A binder to this site on a DUF3077 domain-containing protein from Pseudomonas had to satisfy two kinds of chemistry at once. The largely helical surface mixed phenylalanine and leucine side chains, which favor burial, with amides and charged groups, which need new hydrogen-bond partners when their water is displaced.

Target sequence: MDKTKPNRSRSTKADNSATAARSKLSLFSVSSDVDTETLLANAAETFSSVNNLISNLAFELEGAHRGLALGIQQMTEQGLLLVDKALEQVAPV

Starting nanobody (VHH): QLQLVESGGGLVQAGGSMRLSCAASRNIANYIVGWHRQAPGKQRELVAKIQVVVASYADSVKGRFTISRDNTKNTVYLQMNSLKVEDTAVYYCAALDPETADQYWGQGTQVTVSS

Folding the sequences together gives this model.
């Protein structure tokens, strides 16, 4: 087989859909040793990041597309509130 | 029906500071509020936004600009420090109502940074 070049060719978009999803799945996992507080803190950070990205996009959209983006933002906000409440229940201080 | 009025712009020397205000005609505590700027001949860009209490910034202004809000006055602020000539633009306040998807804009305030 030929040399793998460390030439930093990122995978092309065309062949990446399944490969990227599989690679992400392979690199990202949740350890069974992680406590609930840490899991919830990471979930809250993830939702907060999504909330930031979609609200930035909403400023650039119009009409029905803006409404869709803000709908996603509202659903993400609700998820974040639920996770924050769960955090309070498992880590009261 | 929501009115936004920007104030606080003007002339400032490079390295200086300035605070912009965006006064709303009614409660905007649950709105997503952003400061945008547009230099002559350039596209308008979002430079800072605040949602409830979480703020975010464009890379070009991180560490120099701070957005904040005072819900008792229905006002959002943009504190701009370490100003550069490149920050010269008309600054616009915009608000998004997440429930209706309505977007509101102020009239803009000029910020001019001289060398």
């Amino acid at each position: 087989m030929d040399k793998t070049k460390p030439n930093r060719s990122r995978s092309t978009k065309a062949d990446n859909s399944a490969t990227a999803a599989r690679s992400k799945l392979s690199l990202f996992s949740v350890s069974s040793d992680v406590d609930t507080e840490t899991l919830l803190a990471n979930a809250a950070e993830t939702f907060s990041s999504v909330n930031n990205l979609i609200s930035n996009l909403a400023f650039e959209l119009e009409g029905a597309h803006r409404g869709l983006a803000l709908g996603i933002q509202q659903m993400t906000e609700q998820g974040l509130l639920l996770v924050d409440k769960a955090l309070e229940q498992v880590a009261p201080v | 029906q929501l009115q936004l009025v920007e104030s606080g712009g003007g002339l400032v020397q490079a390295g200086g500071s300035m605070r912009l205000s965006c006064a709303a005609s009614r409660n905007i505590a649950n709105y997503i509020v952003g400061w945008h700027r547009q230099a002559p001949g350039k596209q308008r860009e979002l430079v800072a936004k605040i949602q409830v209490v979480v703020a975010s910034y464009a890379d070009s202004v991180k560490g120099r600009f701070t957005i904040s809000r005072d819900n008792t006055k229905n006002t959002v602020y943009l504190q701009m420090n370490s100003l550069k000539v490149e920050d010269t633009a008309v600054y616009y306040c915009a608000a998004l109502d997440p429930e209706t998807a309505d977007q509101y804009w102020g009239q803009g305030t000029q910020v001019t940074v001289s060398s």

All structures were predicted, and every effect described was computed from the modelled interface rather than measured. Residues are numbered sequentially along each chain, not by an antibody convention. Each step was built on and compared with the reference, the best design up to that point.

## Step 1: Gln51Gly and Leu96Phe

With Gln51Gly and Leu96Phe, the nanobody was expected to be a far weaker binder. In the reference, Gln51 in CDR2 hydrogen-bonded to target Ser55 and Glu77, while Leu96 in CDR3 rested against target Ala58 and Phe59. The variant could not be placed reliably, and neither substitution could be blamed alone.

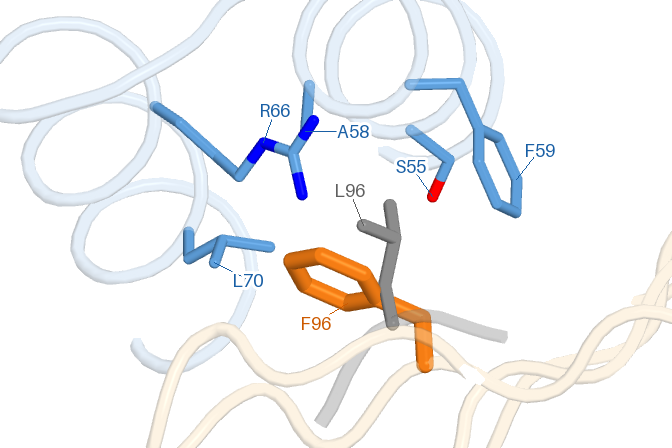
Leu96Phe beside target Ser55, Ala58, Phe59, Arg66 and Leu70, with the old side chain gray, the new one orange and target residues blue. These views use one predicted model apiece and draw its polar contacts as dashes; only those that persist from model to model count as bonds in the text.

## Step 2: Ala101Leu

Ala101Leu in CDR3 was expected to give a weaker binder. Ala101 had lain against target Arg66 and hydrogen-bonded to it through the backbone. Leucine may have been too bulky for so close an approach, though no dependable structure confirmed this.

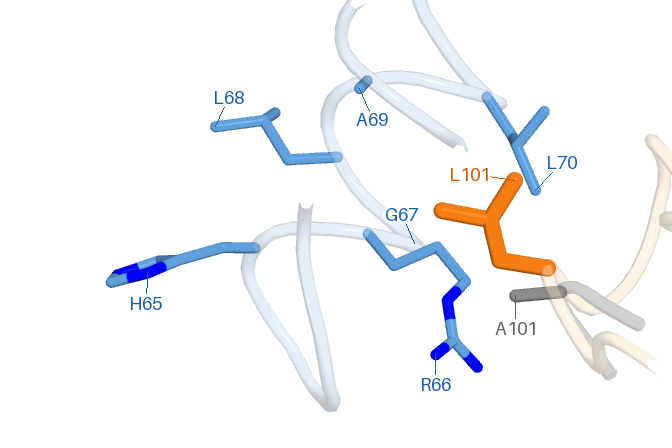
Ala101Leu, overlaid on the reference pose, near target Arg66, Gly67 and Leu70.

## Step 3: Ser56Gln and Ala94Tyr

Ser56Gln with Ala94Tyr made a much weaker predicted binder. Ser56 in CDR2 had hydrogen-bonded to target Asn52, and Ala94 in CDR3 had touched target Phe59. Enlarging both small residues plausibly crowded the interface, but the variant's position was uncertain.

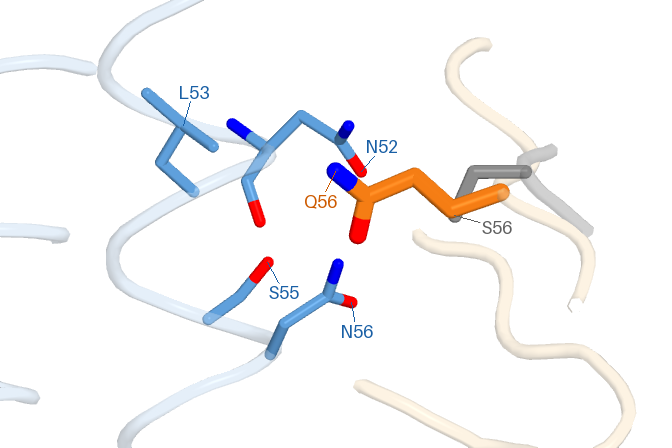
Ser56Gln, overlaid on the reference pose, near target Asn52, Ser55 and Asn56.

## Step 4: Ile32Ser

The Ile32Ser variant was expected to be a far weaker binder. Ile32 in CDR1 had nestled among target Ser55, Phe59 and Gln73. No trustworthy complex emerged, but small, polar serine presumably could not replace that nonpolar packing.

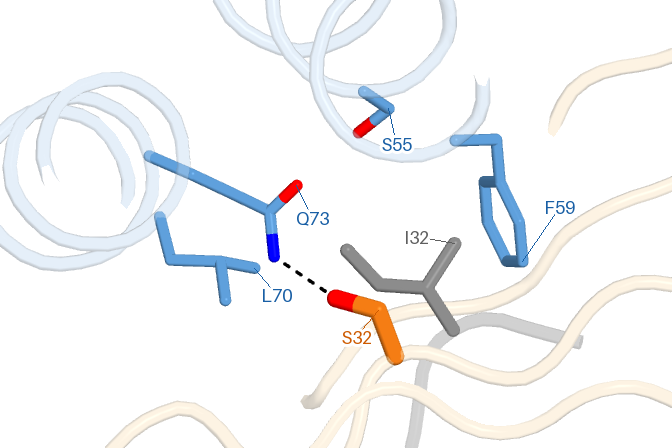
Ile32Ser with target Ser55, Phe59, Leu70 and Gln73.

## Step 5: Gln51Tyr and Gln103Asn

A much weaker binder was predicted for Gln51Tyr with Gln103Asn. Gln103 in CDR3 had lain along target Arg66, hydrogen-bonding to it and to the backbone of Phe59. Asparagine might have fallen short of these partners, or tyrosine might have disrupted the bonds from binder position 51. The model was too uncertain to decide.

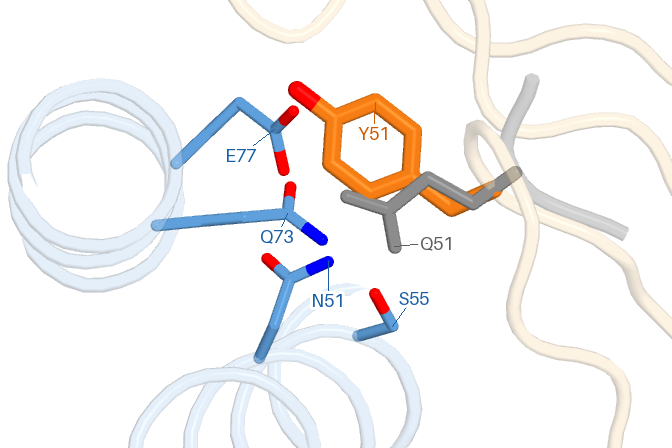
Gln51Tyr with target Asn51, Ser55, Gln73 and Glu77.

## Step 6: Gly34Asp

Gly34Asp in CDR1 was expected to produce a far weaker binder. Gly34 had only grazed target Phe59. The variant had no reliable placement, but a carboxylate confined beside an aromatic ring would probably lose water without gaining a partner.

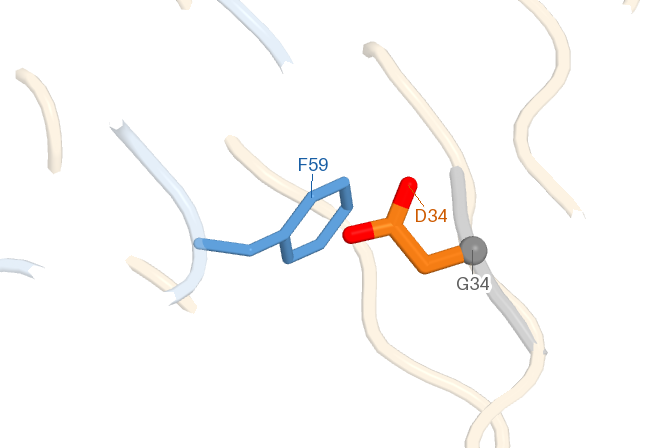
Gly34Asp, overlaid on the reference pose, beside target Phe59.

## Step 7: Gln51Tyr

On its own, Gln51Tyr gave a much weaker predicted binder. It could therefore account for step 5, leaving the effect of Gln103Asn unknown. The rigid ring may not have fitted where glutamine reached target Ser55 and Glu77, although the geometry remained unresolved.

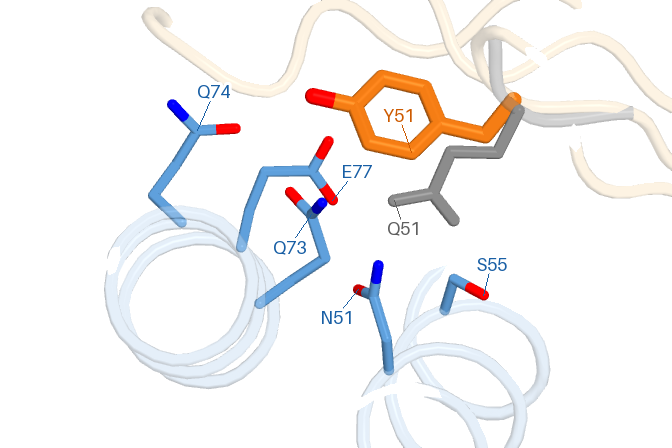
Gln51Tyr, overlaid on the reference pose, near target Ser55, Gln73 and Glu77.

## Step 8: Gly34Tyr and Ala94Val

The design carrying Gly34Tyr and Ala94Val was expected to be a weaker binder. Both original residues bordered target Phe59, so added bulk may have taken space that its ring needed. No convincing arrangement was found, and the starting design remained the reference.

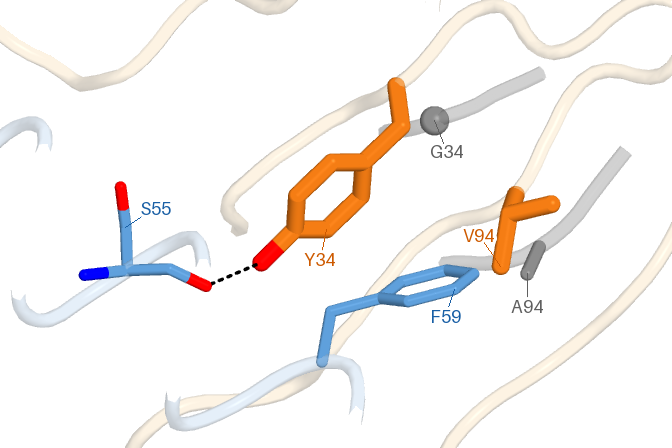
Gly34Tyr and Ala94Val with target Ser55 and Phe59.

## Step 9: Ile32Leu

Ile32Leu was expected to give a far stronger binder, and the variant became the reference. Leucine kept the contacts with target Ser55 and Phe59 but met Leu70 in place of Gln73. Moving the branch point outward apparently let a side chain of equal size find a more hydrophobic neighbor.

Elsewhere, binder Lys49 gained packing against target Asn52, as did binder Gln51 against Gln73 and Glu77. The improvement came despite lost hydrogen bonds from Lys49 to target Ser55 and from Gln103 to the target Phe59 backbone.

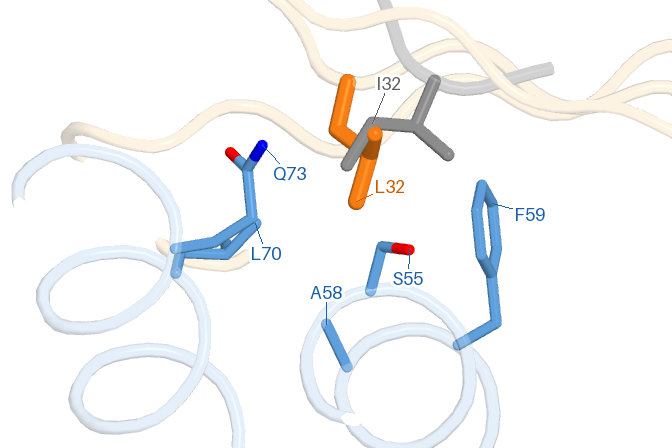
Ile32Leu with target Ser55, Ala58, Phe59, Leu70 and Gln73.

## Step 10: Pro98Val

Pro98Val in CDR3 left a much weaker predicted binder. Valine touched target Gln74 as proline had, and binder Gln103 regained its bond to the target backbone. However, binder Lys49 lost its hydrogen bond to Asn56, while Gln51 and Leu96 lost packing against target Gln73 and Arg66, respectively. These scattered changes suggested that proline's ring helped set the loop's shape and the nanobody's seating.

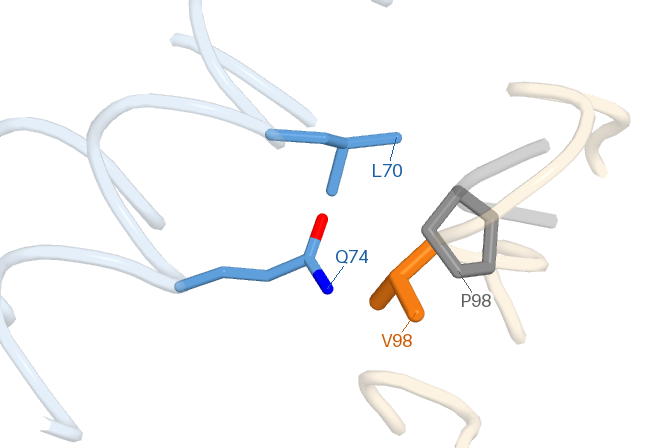
Pro98Val with target Leu70 and Gln74.

## Step 11: Pro98Ile

With Pro98Ile, the design was again expected to be a far weaker binder. Contact with target Gln74 persisted and the same Gln103 bond returned, but binder Lys49 traded hydrogen bonds to target Asn52 and Asn56 for one to Asn51. Extra nonpolar surface seemed no substitute for proline's backbone constraint.

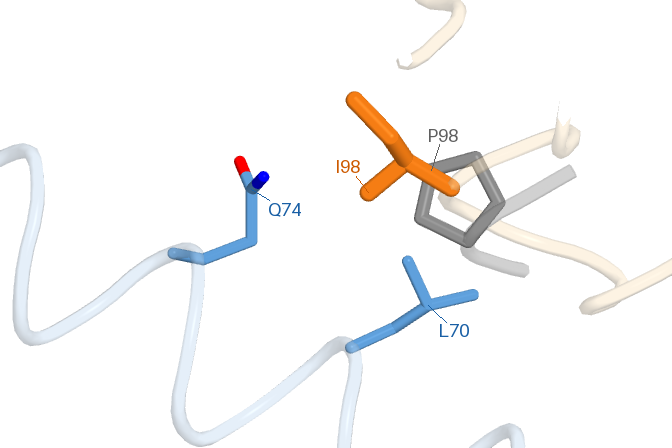
Pro98Ile with target Leu70 and Gln74.

## Step 12: Gln51His and Val52His

Together, Gln51His and Val52His were expected to make a stronger binder, and both were carried forward. In the outgoing reference, Gln51 had touched target Gln73 and Glu77 and hydrogen-bonded to Gln73. His51 kept that packing but bonded to Glu77.

His52 replaced the backbone bond from Val52 to the same glutamate with a side-chain bond, while binder Val53 lost its hold on target Glu77 and Leu81. Histidine donors plausibly suited the carboxylate, but neither substitution could be credited separately.

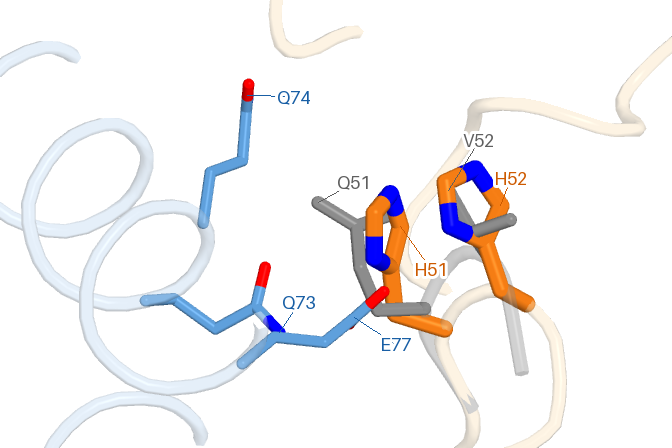
Gln51His and Val52His with target Gln73, Gln74 and Glu77.

## Step 13: His51Gly

His51Gly yielded a stronger predicted binder, which became the reference. Glycine scarcely reached target Gln73 and Glu77, but binder His52 now bonded to Glu77 through its backbone instead of its side chain. Binder Val53 recovered its backbone bond to Glu77 and its contact with Leu81, though Ala94 eased away from target Phe59.

Removing the side chain probably let the CDR2 backbone settle against the helix. This cast suspicion on Leu96Phe in step 1, although glycine had different neighbors there.

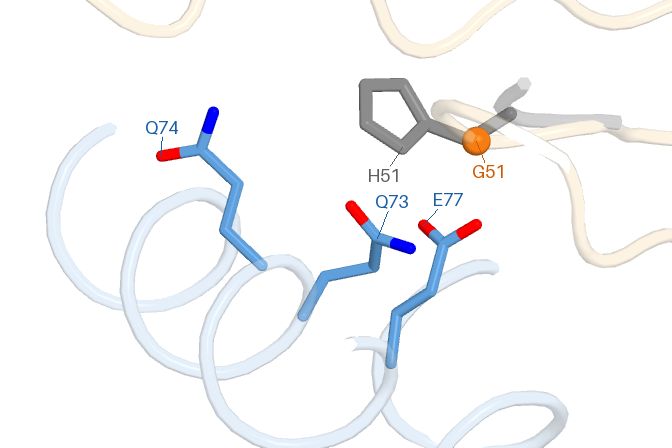
His51Gly with target Gln73, Gln74 and Glu77.

## Step 14: Ala94Ile and Gln103Trp

A far weaker binder was expected from Ala94Ile with Gln103Trp. Both new side chains pressed against target Phe59, and tryptophan lay on Arg66 without glutamine's hydrogen bond. Binder Lys49 and Pro98 also gained contacts, but framework His36 and Leu46 lost theirs with target Phe59 and Asn56, respectively. The combined bulk may have levered the framework away.

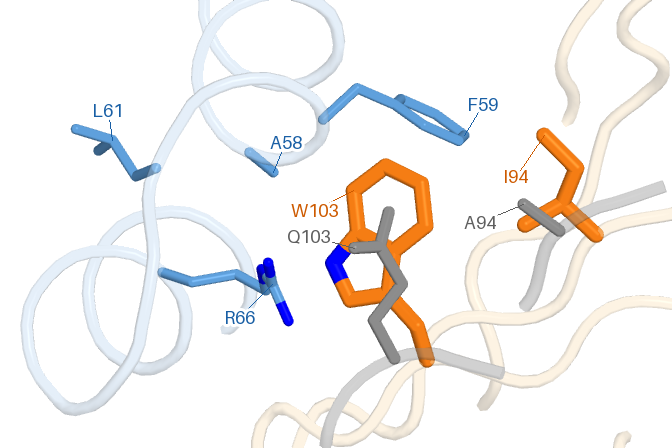
Gln103Trp and Ala94Ile with target Ala58, Phe59, Leu61 and Arg66.

## Step 15: Gln103Tyr

The Gln103Tyr variant was expected to be a comparable binder and was not retained. Tyrosine gave up the hydrogen bond to target Arg66 but lay against both Arg66 and Phe59, apparently an even exchange. An aromatic ring as such was thus tolerated here.

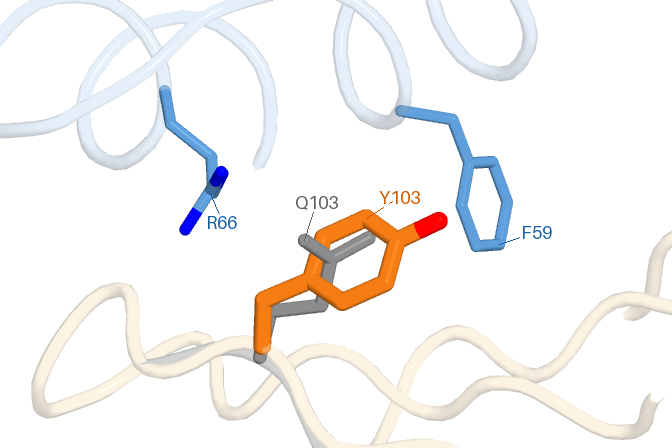
Gln103Tyr with target Phe59 and Arg66.

## Step 16: Val33Met and Asp102Ser

Val33Met and Asp102Ser left predicted binding essentially unchanged, so the reference stood. Before and after, position 33 in CDR1 merely brushed target Phe59, as position 102 in CDR3 did Arg66. A new contact between binder Pro98 and target Leu70 brought no evident benefit.

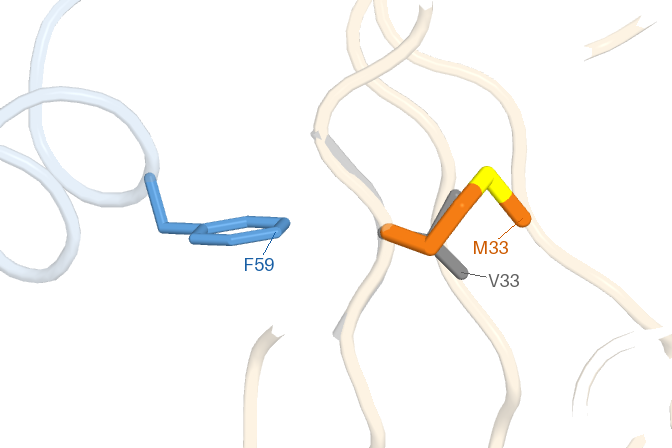
Val33Met beside target Phe59.

## The resulting interface

The best design came from step 13 and differed from the start by Ile32Leu, Gln51Gly and Val52His. Its interface was modelled with confidence, and it was expected to be a far stronger binder than the starting nanobody.

Final sequence: QLQLVESGGGLVQAGGSMRLSCAASRNIANYLVGWHRQAPGKQRELVAKIGHVVASYADSVKGRFTISRDNTKNTVYLQMNSLKVEDTAVYYCAALDPETADQYWGQGTQVTVSS

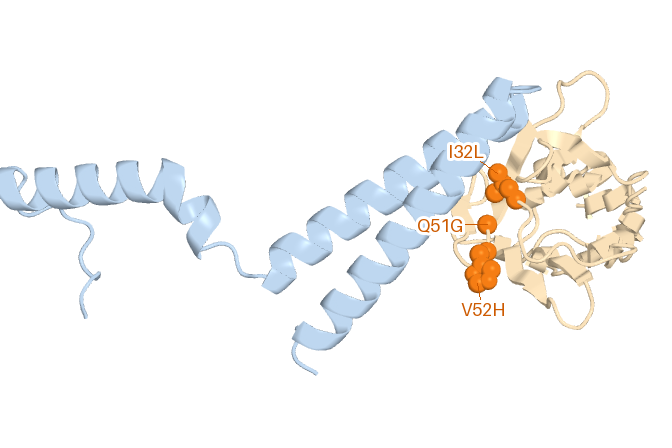
The whole final complex, with the target pale blue, the binder pale orange and side chains that differ from the start as orange spheres.

The predictions favored a fitted, largely nonpolar enclosure for target Phe59, formed by binder Leu32, His36, Leu46 and Leu96, with Leu32 and Leu96 also reaching target Leu70. Polar contacts surrounded it: binder Lys49 bonded to target Asn52 and Asn56, Ser56 to Asn52, and Gln103 and the Ala101 backbone to Arg66. Target Glu77 was best served by the backbone of binder residues 52 to 54, preceded by glycine at 51, with Val53 and Val54 covering target Leu81 and Leu80. Proline was preferred at binder position 98, whereas 103 accepted glutamine or tyrosine.

The predictions disfavored serine at binder position 32, aspartate at 34, tyrosine at 51, valine or isoleucine at 98, and leucine at 101. Every variant that enlarged Ala94 also fared worse, although each carried a second substitution. Overall, they rewarded well-matched shape and room for backbone hydrogen bonds over added bulk.